# Designing a minibinder against a phage head-tail adapter protein

A tryptophan lies on a strand of the target, a bacterial phage head-tail adapter protein, in a site that mixes aromatic, aliphatic and acidic side chains. A 92-residue minibinder meets this surface mainly through its first two helices. All structures and changes in binding described here are computed, not measured.

Target sequence: MVNLDIQSIANEIDYYGTSVTVTEILDKTYSDWGDASYSTQNVTKTAFVQVLSQEDELVKEGIFQSGDKIFWFKGNESGIVRGNRIYHDSKWYEIVEVINHDVAGTTFIIEARAKKI

Starting binder: MSKKTLIFQLIADIVFLIEFLEELDEEEDEEKYEIAEEALEEFNDLRKNYDDDDDKEKFAEIVRKLYPLFDEDDEDDVFAFMAERYLGRFAY

A model of the two together, with the target as the first chain:
């Protein structure tokens, strides 16, 4: 059985990864007329960034387009949820799918698949 | 290949193999399980113990050990399906 050191992987992401800005949706309030209002918070986080291309199966299937991105976060990272947004390389992306990769019941990688806005 | 790119590739392959191993029955799929588990250990060892002179070749050797898991004649081949999403991006 492989003894995967989750903390060492988190440390490598923090050390080698790229800074991105995550916009977290905090509160939703409604006006007396039913209009929704949101508060947000921008938080800098570290990720590996994978740029999707025509050769990627997710693009060939028509689910994503070339130029969409997958952001790989450490397993204990907060705020990585569907609907939040990520700013990277002067562009915005919306998280549409989040996959938690677990080993022995603990998440060691969060894969955030995001479409360019 | 930069150290950043190799580290990302090693982490991605570890993710792939963990997910692949979860799809296997250790008793029913014993040979596949042993190959994947050994490769997982080797990727993790390479991740922890970089040697700038031959890391790329060591990575390629581990990937080649995974070739027996490909079955081109089996449309239900879980390894081939998952490998196209993770493994093949940096293996060649």
């Amino acid at each position: 059985m492989v003894n995967l050191d989750i903390q060492s992987i988190a440390n490598e992401i923090d050390y080698y990864g790229t800074s991105v800005t995550v916009t977290e949706i905090l509160d939703k309030t409604y006006s007396d007329w039913g209009d929704a209002s949101y508060s947000t918070q921008n938080v800098t986080k570290t990720a590996f960034v994978q740029v999707l291309s025509q050769e990627d199966e997710l693009v060939k299937e028509g689910i994503f387009q070339s130029g969409d991105k997958i952001f790989w976060f450490k397993g204990n990272e907060s705020g990585i949820v569907r609907g939040n947004r990520i700013y990277h390389d002067s562009k915005w992306y919306e998280i549409v799918e989040v996959i938690n990769h677990d080993v022995a019941g603990t998440t060691f990688i969060i894969e955030a698949r995001a479409k360019k806005i | 290949m930069s150290k950043k790119t190799l580290i990302f590739q090693l982490i991605a392959d570890i993710v792939f193999l963990i997910e692949f191993l979860e799809e296997l029955d250790e008793e029913e799929d014993e040979e596949k399980y042993e190959i994947a588990e050994e490769a997982l250990e080797e990727f993790n060892d390479l991740r922890k113990n970089y040697d700038d002179d031959d890391d790329k070749e060591k990575f390629a050797e581990i990937v080649r050990k995974l070739y027996p898991l490909f079955d081109e004649d089996d449309e239900d081949d879980v390894f081939a399906f998952m490998a196209e999403r993770y493994l093949g991006r940096f293996a060649y």

The binder's helix 1 runs across the target's Tyr16, Phe48, Trp72 and Phe108. Helix 2 meets the target's N-terminal stretch, while helix 4 and the tail that follows face an acidic edge. Below, residues belong to the binder unless assigned to the target. Each variant is made from and compared with the baseline, the best design so far.

## Helix 1 and the tail

What happens with Phe8 to Met, Tyr86 to Asp, Arg89 to Lys and Phe90 to Tyr? Phe8, on helix 1, rests on target Phe48 and Trp72. In the tail, Tyr86 grazes target His101 and Glu111, Arg89 forms a salt bridge with target Asp56, and Phe90 has no lasting partner.

Predicted affinity is lower. Met8 trades target Trp72 for Gln50, and none of the mutated tail residues holds a contact. The lost salt bridge may contribute, but the mutations cannot be judged separately.

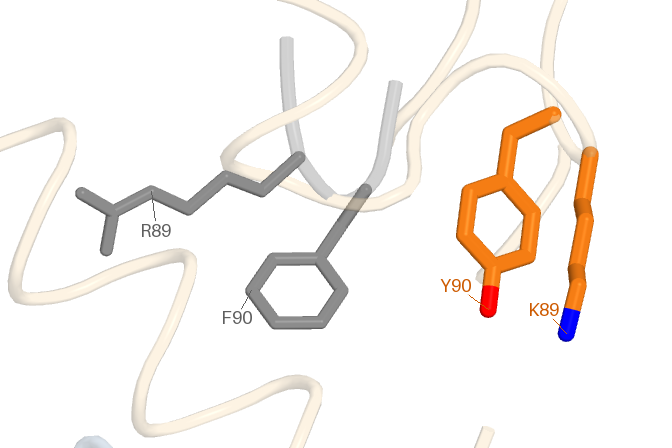
Arg89 to Lys and Phe90 to Tyr are overlaid, old side chains gray and new ones orange, with no target residue (blue in other close-ups) near enough to draw. Each close-up shows one of several predicted models, with close polar atoms joined by dashes; the description keeps to bonds found in a majority of the models.

How does Glu19 to Lys with Tyr86 to His fare? Glu19, on helix 1, hydrogen-bonds to target His101, which Tyr86 only brushes.

Computed binding goes down. His86 reaches target Trp72, but Lys19 loses the hydrogen bond, and Ile11 and Val15 leave target Ile109. A carboxylate probably suits the histidine better than a positive amine does.

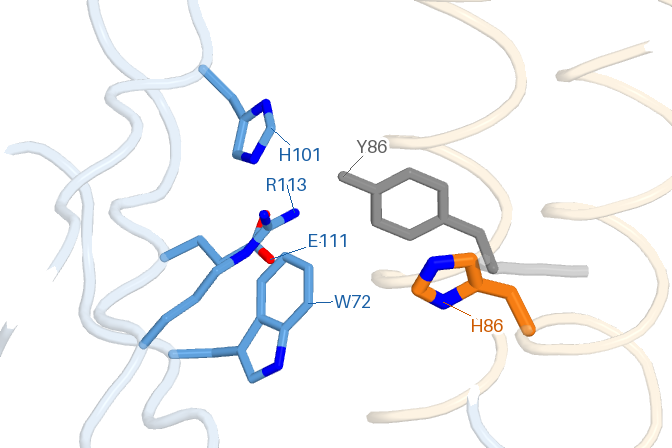
Tyr86 to His appears with target Trp72, His101, Glu111 and Arg113.

What follows from Phe8 to Gln, Ile11 to Leu, Glu19 to Asp and Arg89 to Lys? Ile11, on helix 1, nestles against target Ile9 and Ile109; the others meet the target's aromatic pair, His101 and Asp56, respectively.

The result is a large predicted loss. Gln8 hydrogen-bonds to the backbone of target Val49, Asp19 keeps the histidine bond, and Lys89 disengages. Leu11 exchanges target Ile109 for Phe48, so its different branching may seat the helix less well.

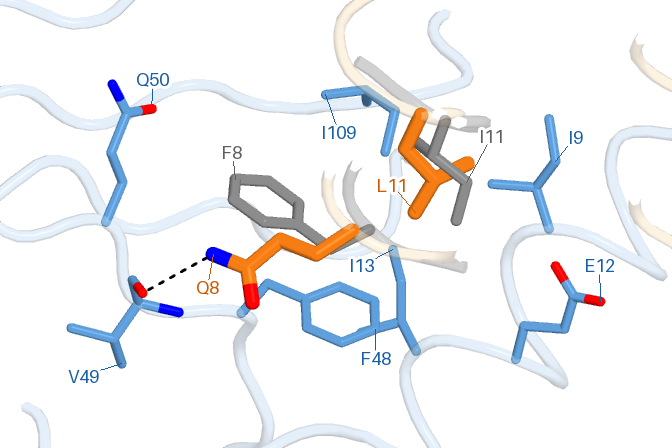
Ile11 to Leu and Phe8 to Gln are shown near target Ile9, Phe48, Val49 and Ile109.

## The paired helices and the target's N-terminus

Where do Ile11 to Met, Glu37 to Ile, Glu84 to Asp and Arg89 to Tyr lead? Besides the isoleucine packing and tail salt bridge, these involve Glu37 on helix 2, hydrogen-bonded to the backbone of target Met1, and Glu84 on helix 4, near the like-charged target Glu57.

This variant is predicted to bind far more weakly, in a different orientation. Met11 touches target Leu4, Ile9 and Phe108, while the other new residues make little or no contact. Flexible methionine may locate the helix less precisely than isoleucine.

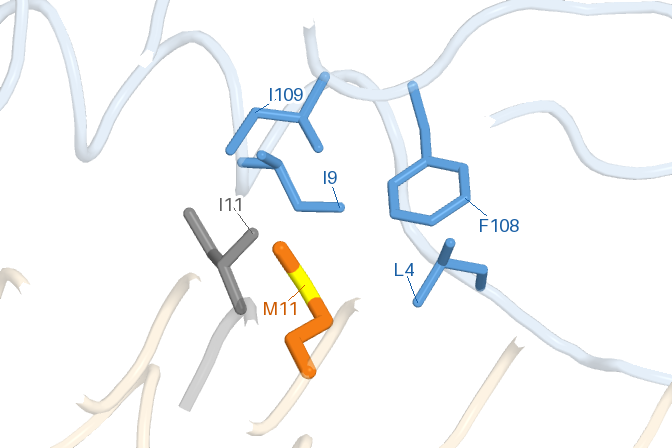
Ile11 to Met is overlaid among target Leu4, Ile9, Phe108 and Ile109.

What about Phe8 to Gly with Glu22 to Tyr? Phe8 covers target Phe48 and Trp72, while Glu22, farther along helix 1, skims target Asp102.

Computed binding falls sharply. The binder shifts, with Tyr22 against target Val103 and Ala104 and Gly8 scarcely in contact. Glycine may loosen the helix, or the tyrosine may draw it out of position.

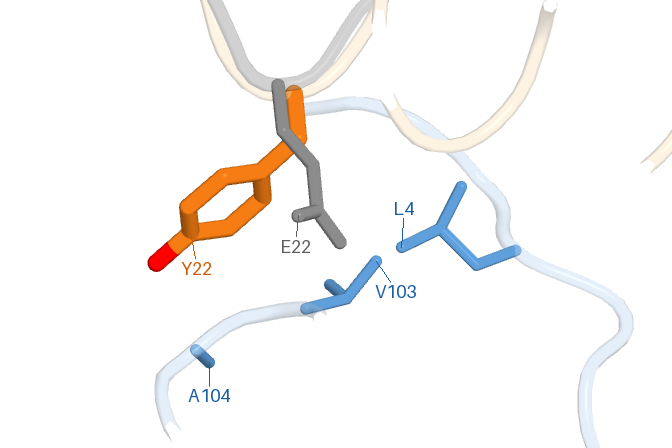
Glu22 to Tyr is overlaid beside target Leu4, Val103 and Ala104.

How do Ile11 to Leu, Glu19 to Tyr, Glu41 to Arg and Glu84 to Tyr work together? Ile11 meets the target's isoleucines and Glu19 its His101; Glu41, on helix 2, leans on target Val2, and Glu84 lies near target Glu57.

Predicted affinity drops. Leu11 keeps its partners and adds target Phe48, and Arg41 stays on target Val2, but neither tyrosine engages. The missing histidine bond is a plausible cause, along with reduced packing by Val15 and Ile18.

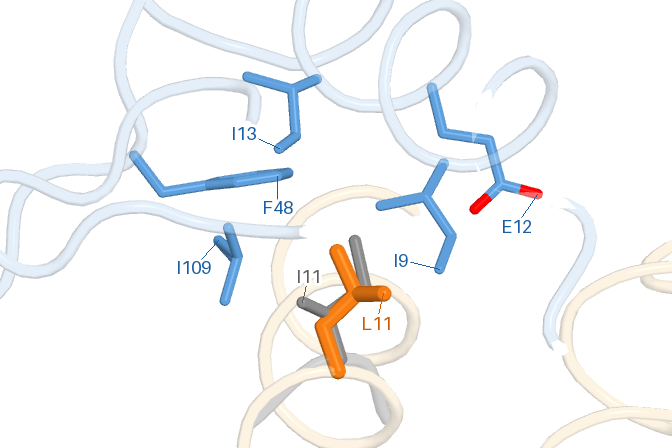
Ile11 to Leu is drawn with target Ile9, Ile13, Phe48 and Ile109.

What do Glu41 to Trp and Asn44 to Ile do? Both lie on helix 2, where Glu41 contacts target Val2 and Asn44 lightly touches target Val2, Asn3 and Leu4.

They bring a large predicted loss. Ile44 settles on target Val2, Trp41 finds no stable partner, and the binder slides, taking Val15 off target Trp72 and Ile109. Added hydrophobic bulk here seems to disturb the central packing.

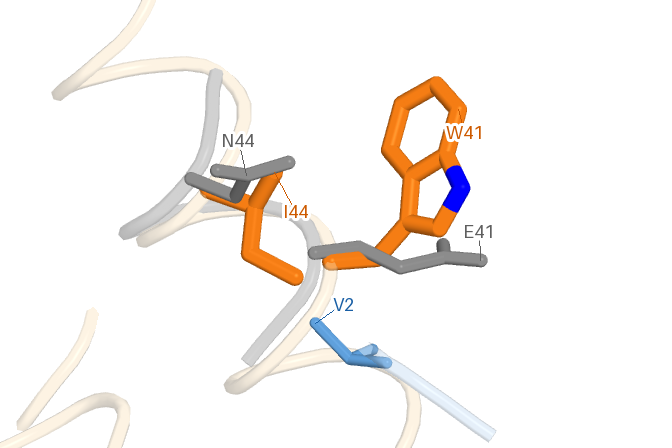
Asn44 to Ile and Glu41 to Trp are overlaid near target Val2.

## The rim and the hydrophobic center

What comes of Ile7 to Met, Glu22 to Asn, Ala83 to Asn and Glu84 to Ile? Ile7, on helix 1, lies against target Glu12 and Tyr16. Glu22 and Glu84 sit near target Asp102 and Glu57, respectively, and Ala83, on helix 4, has no regular contact.

Predicted affinity is higher, and all four mutations enter the baseline. Met7 keeps the same partners, Asn22 still skims target Asp102, and Asn83 and Ile84 hold no contact. Elsewhere, Phe79 meets target Glu57, and Ala91 pairs backbones with target Val49. Removing acids near target acids probably eases repulsion, though no mutation is tested alone.

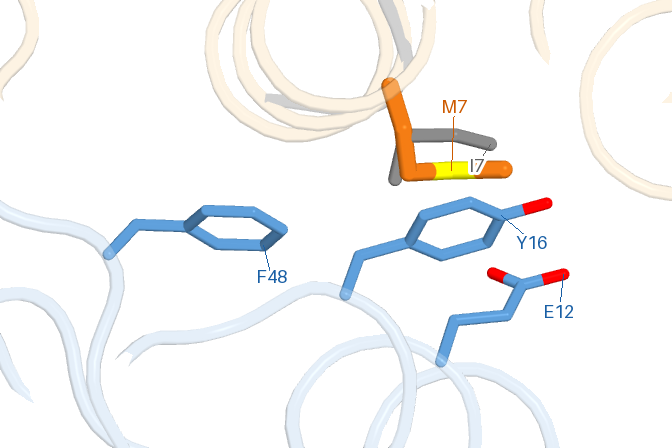
Ile7 to Met appears beside target Glu12, Tyr16 and Phe48.

How does this baseline respond to Lys4 to Leu, Val15 to Ile, Leu40 to Ile and Tyr50 to Ala? On helix 1, Lys4 touches target Tyr16 and hydrogen-bonds to target Thr18, while Val15 fits among target Trp72, His101, Phe108 and Ile109. Leu40, on helix 2, contacts target Val2, and the loop residue Tyr50 meets target Tyr16.

Computed binding goes down steeply. The binder shifts, Ile15 leaves target Trp72 and Ile109, Leu4 lacks the hydrogen bond, and Ala50 loses contact; Ile40 retains its partner. The space around Val15 may be too tight for an extra carbon.

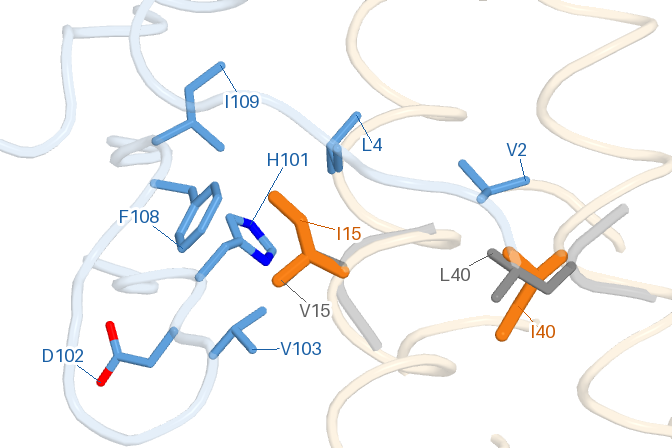
Val15 to Ile and Leu40 to Ile are overlaid with target Val2, Leu4, His101 and Phe108.

What is the effect of Ile14 to Ala with Leu40 to Ile? Ile14, on helix 1, sits against target Leu4, and Leu40 against target Val2.

Predicted affinity is much lower. Both new residues keep those partners, yet the binder moves and Val15 again leaves target Trp72 and Ile109. Side-chain size and shape here may set the position of helix 1.

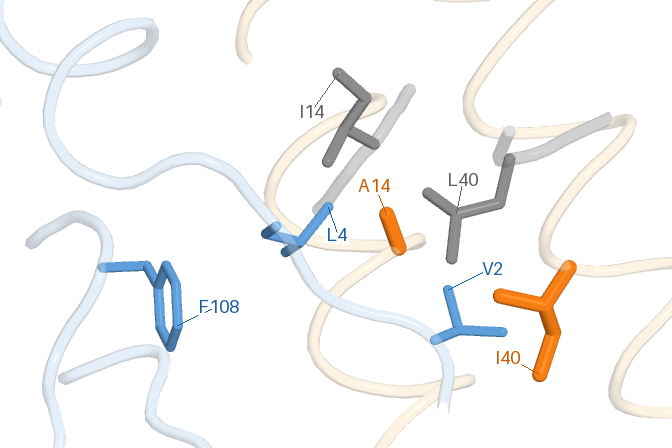
Ile14 to Ala and Leu40 to Ile are shown with target Val2, Leu4 and Phe108.

What results from Ile14 to Glu, Glu19 to Asn, Arg47 to Ile and Arg89 to Met? Ile14 and Glu19 meet target Leu4 and His101. Arg47, on helix 2, hydrogen-bonds to target Ser8, touches its Ile9 and forms a salt bridge with its Glu12. Arg89 now pairs backbones with target Val51.

The variant is predicted to bind much more weakly and docks differently. Ile47 and Met89 disengage, Asn19 switches to the backbone of target Asp102, and Glu14 puts a charge against target Leu4. That mismatch and the lost salt bridge are both likely costs.

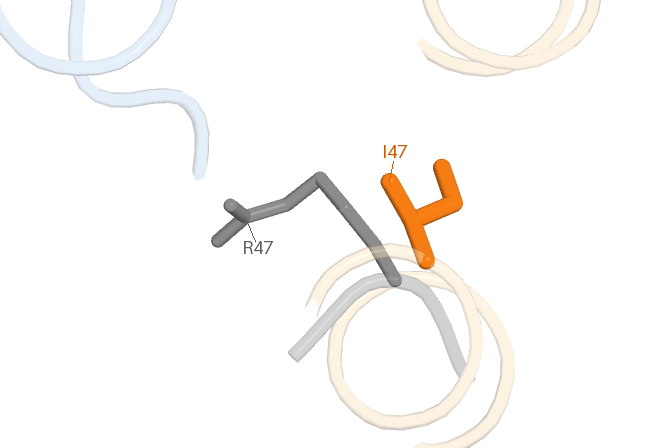
Arg47 to Ile is overlaid, with no target residue close enough to draw.

How do Ile18 to Val and Phe79 to Met compare with the baseline? Ile18, on helix 1, contacts target Phe108, and Phe79, on helix 4, rests on target Glu57.

Computed binding is about the same, so neither is kept. Val18 still reaches target Phe108, now joined by Ile14, while Met79 only brushes the acidic edge. Neighboring packing may compensate for the shorter side chain.

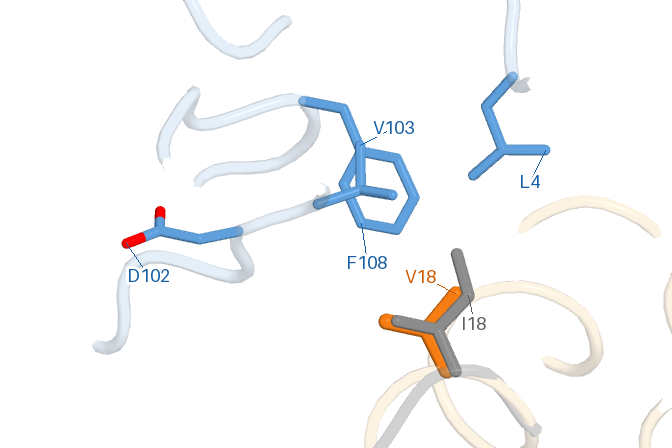
Ile18 to Val is drawn among target Leu4, Asp102, Val103 and Phe108.

What happens with Phe8 to Ala and Leu87 to Gln? Phe8 now spans target Phe48, Gln50 and Trp72, while Leu87, in the tail, has no settled partner.

Predicted affinity hardly changes, and the baseline stands. Ala8 still touches target Phe48, Gln87 makes a backbone hydrogen bond with target Gln50, and Phe90 moves onto target Phe48 and Val49. A ring at position 8 appears dispensable, perhaps because the tail can supply one.

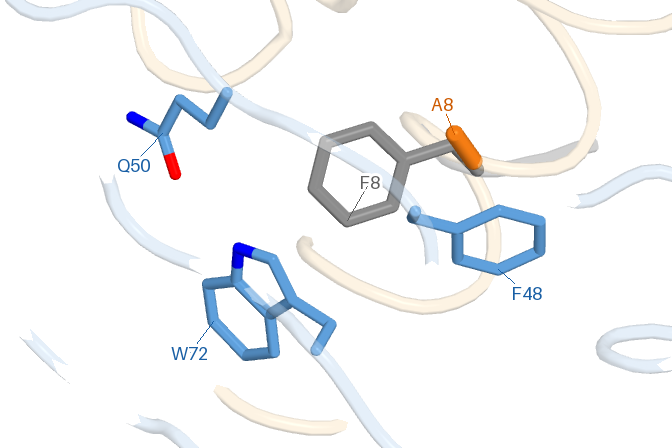
Phe8 to Ala appears with target Phe48, Gln50 and Trp72.

Where do Lys3 to Arg, Lys4 to Gln, Leu40 to Lys and Leu87 to Ile leave the design? Lys3 grazes target Tyr16, Lys4 engages target Tyr16 and Thr18, Leu40 covers target Val2, and Leu87 is unpartnered.

The predicted loss is large. No reliable bound arrangement emerges, so contacts cannot explain it, although a charge at position 40 would presumably suit the target's valine poorly.

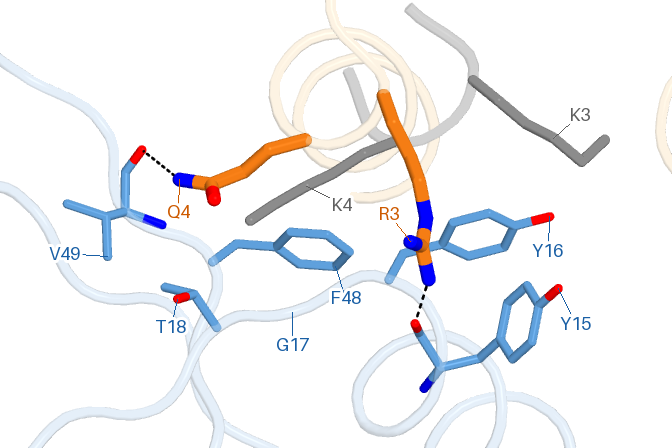
Lys4 to Gln and Lys3 to Arg are shown near target Tyr15, Tyr16, Thr18 and Phe48.

What about Ile11 to Thr with Arg89 to Lys? In this baseline, Ile11 lies on target Phe48 and Ile109, and Arg89 bonds through its backbone to target Val51.

Computed binding drops a long way. Thr11 keeps only target Ile109, and the tail loses its backbone bonds to target Val49 and Val51. A smaller, polar residue probably fills this hydrophobic spot poorly, though Lys89 may share responsibility.

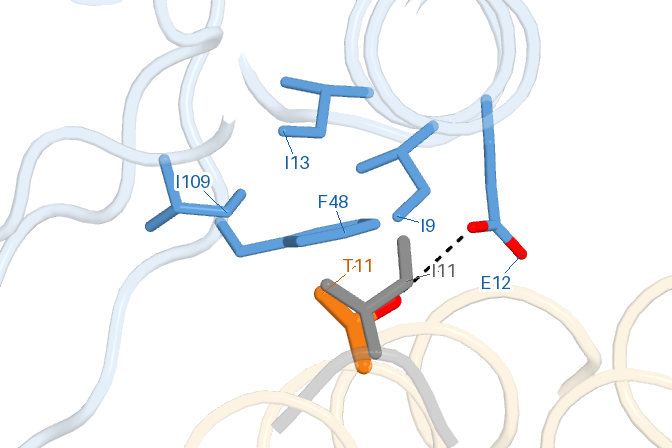
Ile11 to Thr is drawn beside target Ile9, Ile13, Phe48 and Ile109.

## Polar contacts around the site

How does Glu37 to Ile with Arg89 to Gln fare? The old residues hydrogen-bond to the target backbone at Met1 and Val51, respectively.

Predicted affinity stays roughly level, and the baseline is retained. Both bonds disappear, while Ile37 packs against target Val2. These bonds may contribute little, or the new packing may offset their loss.

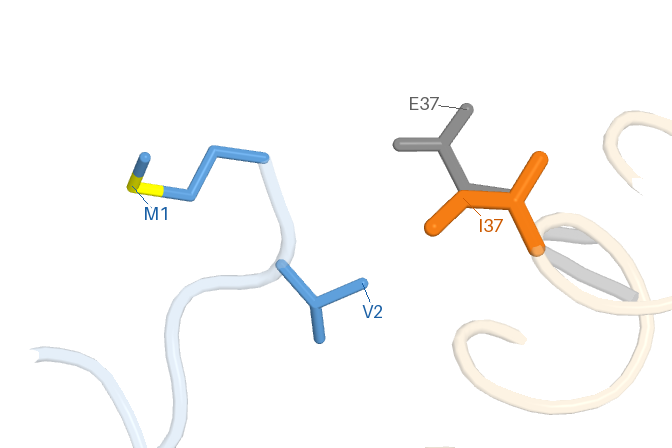
Glu37 to Ile appears next to target Met1 and Val2.

What do Glu41 to Val, Phe79 to Tyr, Arg89 to Val and Phe90 to Trp do together? In that order, the old residues contact target Val2, Glu57, Val51 and Gln50.

Computed binding is essentially unchanged, and none is carried forward. Val41 keeps its partner, and Tyr79 hydrogen-bonds to target Asp56 and the backbone of target Glu57. Val89 and Trp90 largely let go, so gains and losses may cancel.

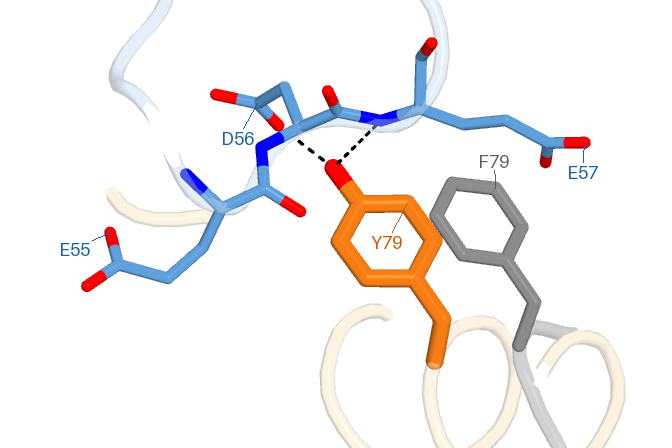
Phe79 to Tyr is shown with target Glu55, Asp56 and Glu57.

What follows from Phe8 to Gln with Glu19 to Asp? Phe8 covers target Phe48, Gln50 and Trp72, and Glu19 hydrogen-bonds to target His101.

This variant is predicted to bind more tightly and becomes the baseline. Gln8 stays on target Phe48 and hydrogen-bonds to the backbone of target Tyr16, while Asp19 preserves the histidine bond. Asn22 gains a bond to the backbone of target Asp102, and Phe90 reaches target Phe48. The new polar bonds may explain the gain, though neither mutation can claim it alone. Both appeared in an earlier large predicted loss, which suggests that Leu11, Lys89 or the older background was responsible there.

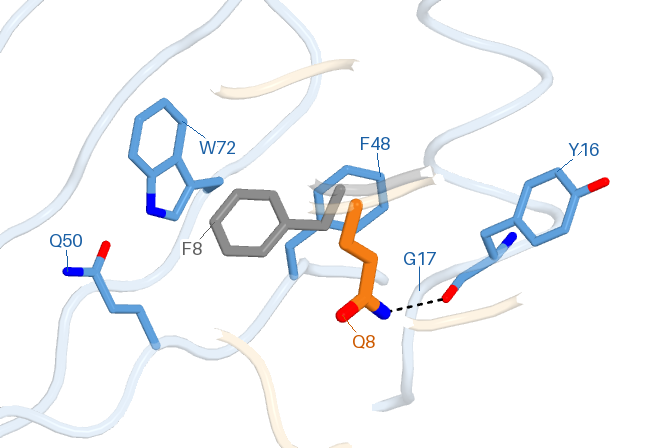
Phe8 to Gln is drawn with target Tyr16, Gly17, Phe48, Gln50 and Trp72.

## The whole interface

The best design overall carries Ile7 to Met, Phe8 to Gln, Glu19 to Asp, Glu22 to Asn, Ala83 to Asn and Glu84 to Ile. Its predicted affinity is higher than that of the starting binder, and its interface is modelled with confidence.

Final binder: MSKKTLMQQLIADIVFLIDFLNELDEEEDEEKYEIAEEALEEFNDLRKNYDDDDDKEKFAEIVRKLYPLFDEDDEDDVFAFMNIRYLGRFAY

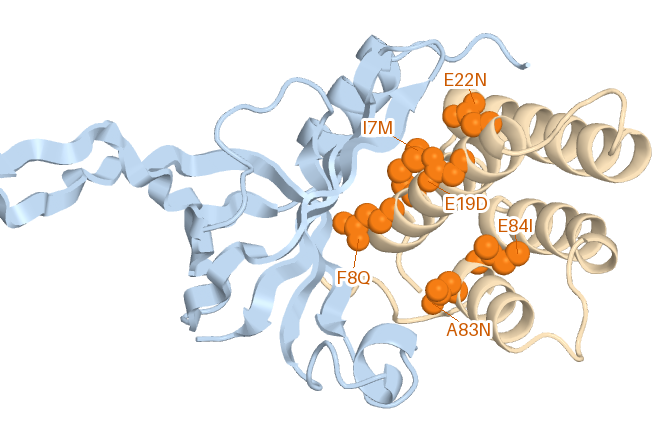
The final complex shows the target in pale blue and the binder in pale orange, with side chains that differ from the start as orange spheres.

Because mutations always come in groups, each position's preferences are inferences. The predictions favor an aliphatic face on helix 1, with Ile11, Ile14, Val15 and Ile or Val at 18, against target Leu4, Phe48, Trp72, Phe108 and Ile109. On helix 2, they favor keeping Leu40 on target Val2 and the positive Arg47 beside target Ser8 and Glu12.

Around that center, they favor a carboxylate at 19 for target His101 and, in the company of Met7 and Asn83, neutral Asn22 and Ile84 in place of acids. Position 8 accepts alanine or a hydrogen-bonding glutamine, with Phe90 covering target Phe48 in both cases. Positions 37, 41, 79, 89 and 90 tolerate some replacements.

The predictions argue against reshaping positions 11, 14, 15 and 40, placing polar or charged groups in that hydrophobic center, and giving up the Arg47 salt bridge or the bond to target His101. Glycine at 8 with tyrosine at 22, and bulky hydrophobic residues at 41 and 44, are also combinations to avoid.